# Fitting a minibinder to a basic surface of an ArpU family regulator

A histidine on a helix, with two serines one turn away and lysines and arginines nearby, marked the binding site on this target, an ArpU family phage transcriptional regulator from Streptococcus. The binder was a 74-residue helical miniprotein. All complexes were predicted, and effects on binding were judged from those computed interfaces rather than measured.

Target sequence: MNIGQEEKRSKKELARNVLCQYRSLCRIAGVDYLTGDLLDSCIDQQNQRQNMALTEVNRIRKAIEGISSAIDKRILEMSFIGQKKVSVYEQMDILSISSSNYHRRKARALLEFIDHWQ

Starting binder: SEKELIQEIIKKELSAGTPEAFLEGVSKIIKRGEALLAKKVLETVLKEGIFKDDPDIVELIDAYFFDYEEIISN

The two are predicted to dock like this:
Amino acid sequence: MNIGQEEKRSKKELARNVLCQYRSLCRIAGVDYLTGDLLDSCIDQQNQRQNMALTEVNRIRKAIEGISSAIDKRILEMSFIGQKKVSVYEQMDILSISSSNYHRRKARALLEFIDHWQ
Amino acid sequence: SEKELIQEIIKKELSAGTPEAFLEGVSKIIKRGEALLAKKVLETVLKEGIFKDDPDIVELIDAYFFDYEEIISN
Repeated sequence: MNIGQEEKRSKKELARNVLCQYRSLCRIAGVDYLTGDLLDSCIDQQNQRQNMALTEVNRIRKAIEGISSAIDKRILEMSFIGQKKVSVYEQMDILSISSSNYHRRKARALLEFIDHWQ
Repeated sequence: SEKELIQEIIKKELSAGTPEAFLEGVSKIIKRGEALLAKKVLETVLKEGIFKDDPDIVELIDAYFFDYEEIISN
């Protein structure tokens, strides 16, 4: 692979690592998994860990809301957002898309996500 | 031998006529539980440069490979 492909791979890995923390961050912050709204800070002097997690949750939510394609955004939501991960094959079935279309869209979504998040 | 099996799969799935059909065939190998074999097929295709003149397809193959690591890991 060329240098540009290695850079895209590295960005996709970072995006996956950030997104994989989302559910844990929501639990720490005491918030639901929905991404539609940014949460107002609810600052408790004794809960700095919760406030740091809330900041990160809002950063992730903002980056997800920046995804330009509704289908691409839905792939990230089903993969990383919500209570339980939806399997790859179930996602393809729900979205009625081919395997190649799914993988193209997911790669594009991860790259767009990390560009918004950074 | 495993090398012969991998080459047989590549020949068979390439006979489908398009790179997308090849990758759909690889996806079916994963679905039937042979994910390690599918990984080796994709690695071989990348190493041999079979699609080197089509950068969009090379990028698609890498996308499968990236997501494939996640599928193996559960």

Initially, the binder's fourth helix laid A63, Y64 and D67 against that histidine, the target's H103, while its second helix reached the target's Y89, S99, S100 and R104. Each trial made one or two swaps in the reference, meaning the best binder up to that point.

## Trial 1

The first swap was Y to L at position 64, in the fourth helix. The tyrosine lay against the target's S100 and H103 and hydrogen-bonded to S99 and the S100 backbone. With leucine, binding was predicted to be poorer. No reliable docking emerged, plausibly because leucine offers neither a flat ring nor a hydroxyl.

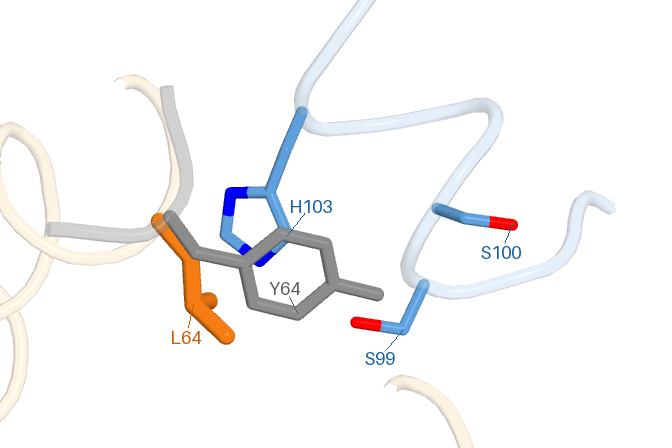
Y to L at position 64, with the old side chain in gray, the new one in orange, and target residues S99, S100 and H103 in blue. Throughout, dashed lines are the polar contacts of just the one model drawn; a bond that most other predictions lack is treated as absent in the text.

## Trial 2

Next door, F to Y at position 65 altered a ring that only grazed the target's R9. The calculation suggested far better binding, and the variant became the reference. Tyrosine also only grazed R9, so the contacts did not explain the gain.

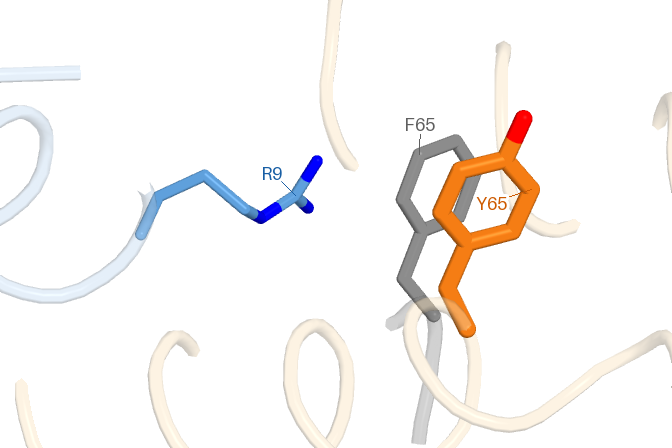
F to Y at position 65, beside the target's R9.

## Trial 3

L to D at position 60 replaced a fourth-helix leucine resting on the target's S100 and R104. The modelled binder held the target less firmly, and leucine stayed. Aspartate formed a salt bridge with R104, and the binder's D67 gained a hydrogen bond to the target's H103, but these apparently did not repay the lost nonpolar packing.

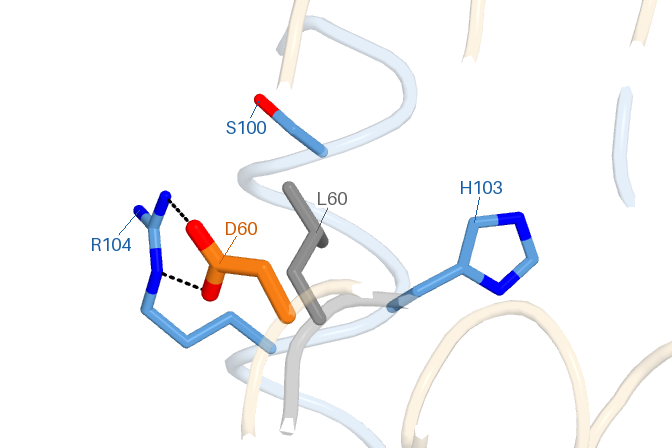
L to D at position 60, with the target's S100, H103 and R104.

## Trial 4

E to N at position 20 came with D to Y at position 62. E20, in the second helix, touched the target's S100 and paired with R104, while D62 formed salt bridges with R9 and K12. Together the swaps were predicted to destabilize the complex severely, and both were dropped. The binder found no convincing placement. Removing acids from a face opposite basic residues was a likely cause, though neither swap could be blamed alone.

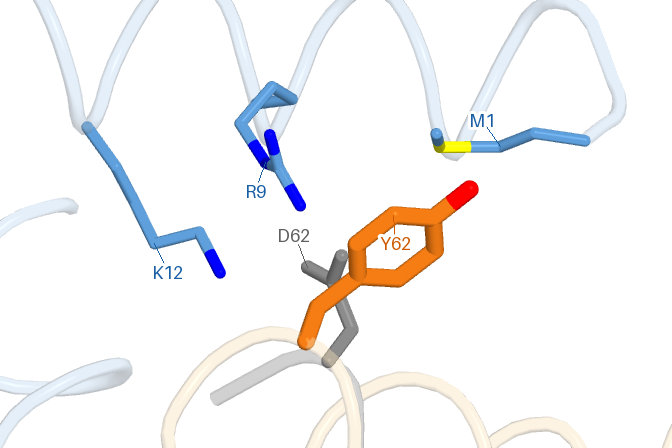
D to Y at position 62, laid onto the earlier pose, with the target's M1, R9 and K12.

## Trial 5

S to A at position 73 changed a residue near the binder's C terminus that had no lasting contact with the target. The computed effect on binding was neutral, so the reference kept serine. Alanine also stayed clear of the target, and a new salt bridge between the binder's D56 and the target's R104 brought no evident benefit.

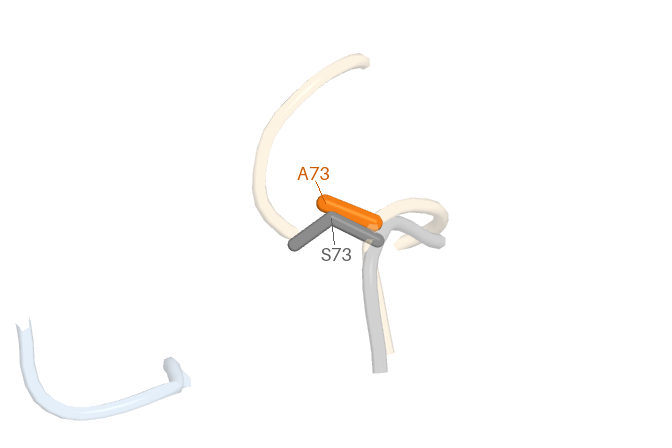
S to A at position 73, with no target residue near enough to draw.

## Trial 6

I to A at position 30 shortened a second-helix side chain that made no consistent target contact. Predicted binding was better, and the swap was carried forward. Alanine brushed the target's Y89, the binder's K31 gained packing and a backbone hydrogen bond there, and its E24 gained a hydrogen bond to the target's S99. Meanwhile the binder's E20 and I71 slipped off the target's S100 and H103, respectively. The smaller residue may have let the second helix settle differently.

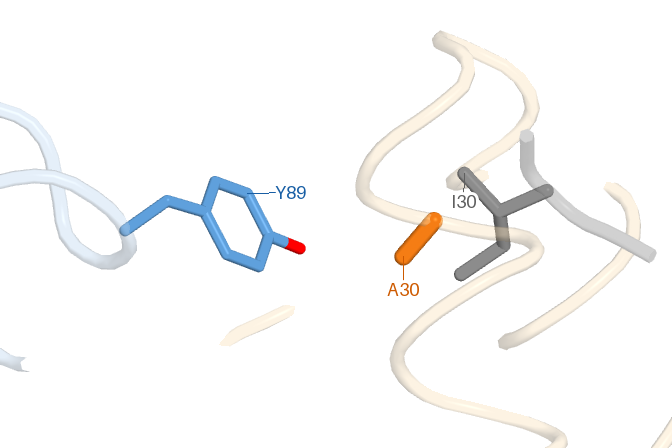
I to A at position 30, near the target's Y89.

## Trial 7

Y to I at position 65 was combined with S to A at position 73. The tyrosine had skimmed the target's R9, and the serine had no regular partner. The calculation pointed to better binding, and both swaps entered the reference.

Neither new residue engaged the target steadily. The binder's E70 gained packing against the target's F80, while Y64 lost a hydrogen bond to the target's S99 backbone and D67 a salt bridge to its K106. Since A73 had been neutral earlier, position 65 seemed the likelier contributor, presumably acting indirectly.

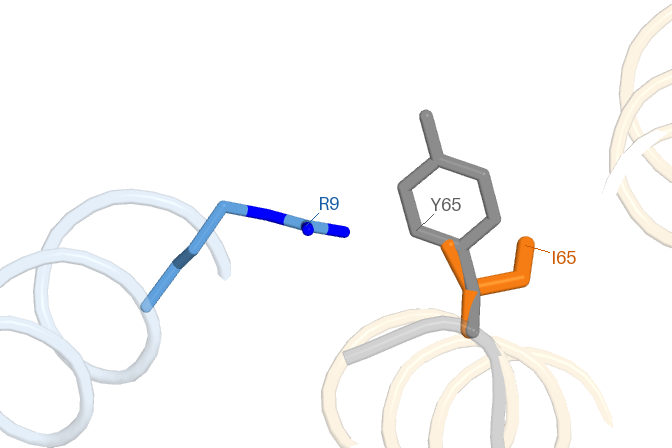
Y to I at position 65, with the target's R9.

## Trial 8

Y to L at position 64 was repeated on this reference, where tyrosine lay against the target's S99, S100 and H103 and hydrogen-bonded to S99 and the S100 backbone. In the model, the binder held the target far less firmly. Leucine kept only the H103 contact, and the binder's E24 lost its hydrogen bond to S99. Nonpolar bulk alone seemed insufficient beside the serines.

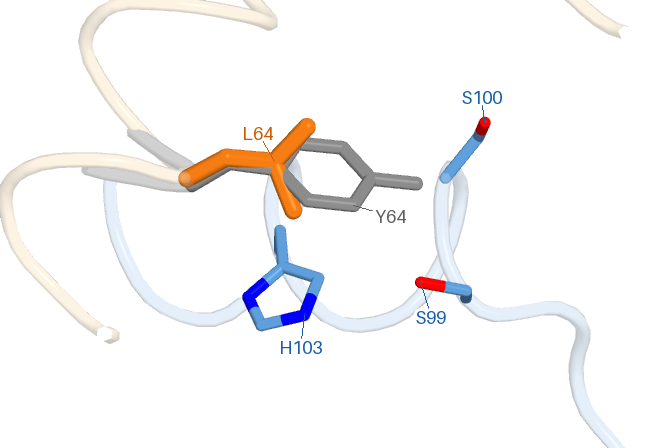
Y to L at position 64, facing the target's S99, S100 and H103.

## Trial 9

F to I at position 66 accompanied E to D at position 69. F66 spread across the target's K12, E13, R16 and L110, with a backbone hydrogen bond to R16, whereas E69 just reached R9 and R16. The pair greatly destabilized the predicted complex. Isoleucine touched only R16, aspartate had no stable partner, and the binder's E70 lost the target's F80 and K106. A broad ring probably covered the aliphatic stems of those charged residues better, although the swaps were not separated.

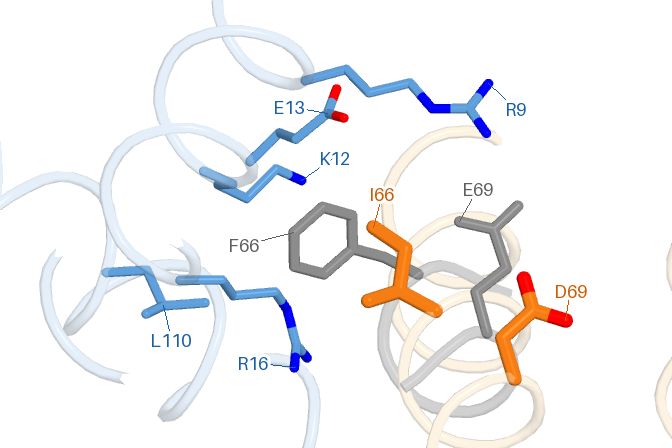
F to I at position 66 and E to D at position 69, with the target's R9, K12, E13, R16 and L110.

## Trial 10

E to T at position 20 and A to E at position 63 replaced, respectively, a salt-bridge partner of the target's R104 and a methyl group against its H103. The effect was a large reduction in predicted binding. No dependable arrangement of the chains remained. Glutamate may have crowded the histidine, but this pair could not establish that.

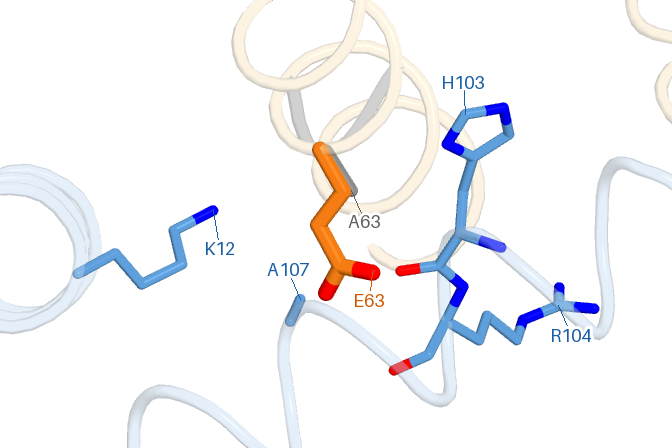
A to E at position 63, laid onto the earlier pose, with the target's K12, H103, R104 and A107.

## Trial 11

F to Y at position 66 was paired with D to I at position 67. F66 covered the patch around the target's R16 and L110, and D67 leaned on H103 and hydrogen-bonded to it. With both swaps, binding was expected to be poorer. The binder docked differently, with Y66 against the target's L14, N17, V18 and Q21, and I67 against W117. The added hydroxyl, the lost hydrogen bond or both may have disfavored the original seat.

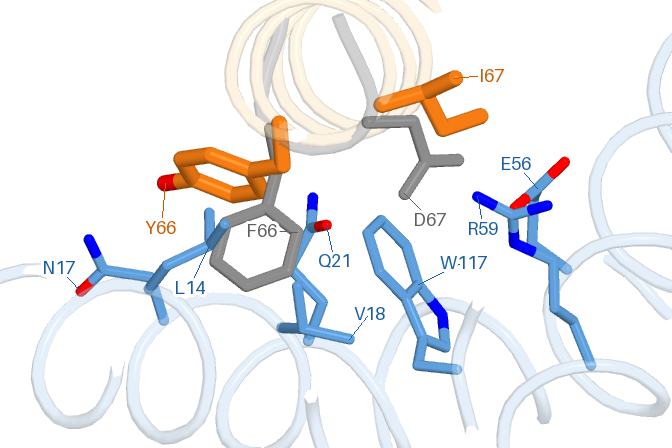
F to Y at position 66 and D to I at position 67, with the old binder laid onto the new pose, near target residues including L14, N17, V18, Q21 and W117.

## Trial 12

Y to T at position 64 exchanged the ring spanning the target's S99, S100 and H103 for a short, branched alcohol. The calculation indicated much poorer binding and gave no trustworthy pose. Threonine's hydroxyl probably sat too near the backbone to stand in for tyrosine's, and beta branching suits helices poorly.

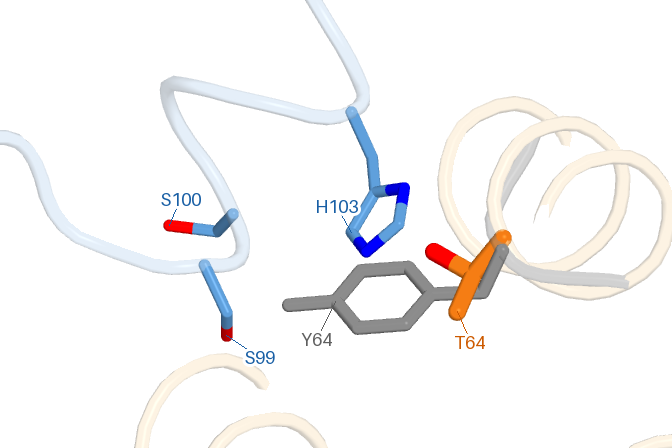
Y to T at position 64, laid onto the earlier pose, with the target's S99, S100 and H103.

## Trial 13

A to E at position 63 returned, now with I to V at position 71. The alanine touched the target's H103, and the isoleucine its V88. The binder's predicted hold was far weaker.

Glutamate formed salt bridges with the target's K12 and R16 and pressed against H103 and A107, while valine lost V88. The binder's F66 came off K12 and E13, its L60 moved from the target's S100 to H103, and its E20 gained packing on S100 and R104. The longer side chain at 63 may have disturbed the fit despite its complementary charge, though valine could also have contributed.

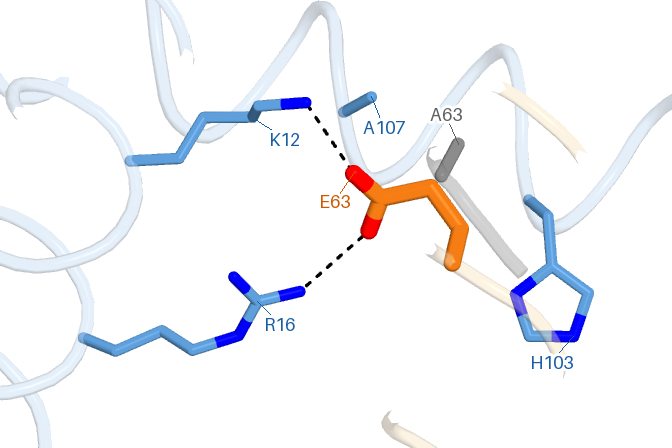
A to E at position 63, among the target's K12, R16, H103 and A107.

## Trial 14

E to W at position 20 put a large ring in place of the acid paired with the target's R104. Predicted stability was about unchanged, and glutamate stayed. Tryptophan made only glancing contact with the target's S100 and R104, so the salt bridge appeared dispensable. That cast suspicion on the swaps at 62 and 63 in trials 4 and 10, without clearing asparagine or threonine at 20.

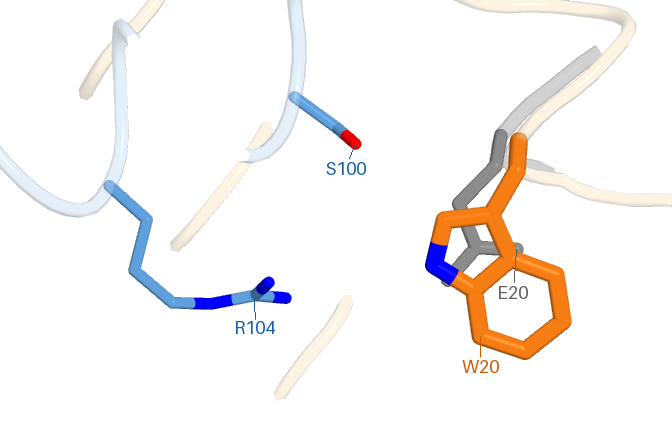
E to W at position 20, beside the target's S100 and R104.

## Trial 15

K to H at position 31 changed the second-helix residue lying against the target's Y89. Judged against the reference, the computed effect was neutral, and lysine was retained. Histidine rested on the same ring, suggesting that either side chain supplied enough surface.

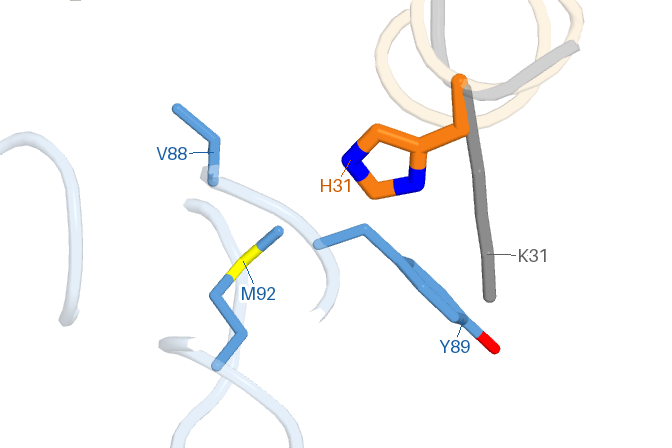
K to H at position 31, with the target's V88, Y89 and M92.

## Trial 16

Y to T at position 64 was combined with E to Q at position 70. Y64 engaged the target's S99, S100 and H103, while E70 lay against R16 and F80 and paired with K106. Binding was predicted to be far poorer, with no well-defined complex. Threonine alone had already done comparable damage, so the effect of glutamine could not be read.

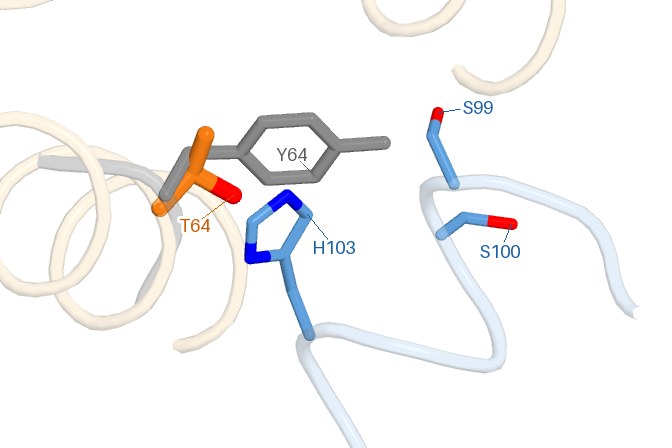
Y to T at position 64, superposed on the earlier pose, beside the target's S99, S100 and H103.

## The best design and what the target wants

The variant from trial 7 ranked highest, with far better predicted binding than the start. It carried I to A at position 30, F to I at position 65 and S to A at position 73.

Final binder: SEKELIQEIIKKELSAGTPEAFLEGVSKIAKRGEALLAKKVLETVLKEGIFKDDPDIVELIDAYIFDYEEIIAN

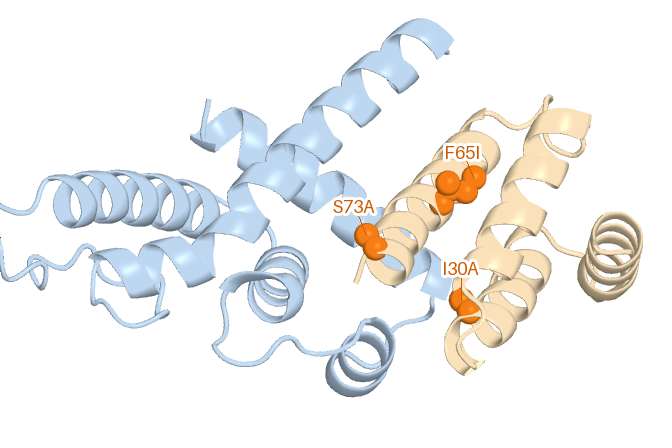
The final complex, with the target in pale blue, the binder in pale orange and the side chains that differ from the start as orange spheres.

The predictions favored an interface carried by the binder's fourth helix. The clearest preferences were tyrosine at 64, offering a ring and hydrogen bonds to the target's S99, S100 and H103 patch, and leucine over aspartate at 60. Paired swaps suggested, less certainly, keeping a small residue at 63, phenylalanine at 66 and acids at 62 and 67. At the margins, the models favored alanine at 30 and, alongside A73, isoleucine at 65, while tolerating the single swaps at 20, 31 and 73. They argued against leucine or threonine at 64, and against trading close packing for extra salt bridges, even on so basic a surface.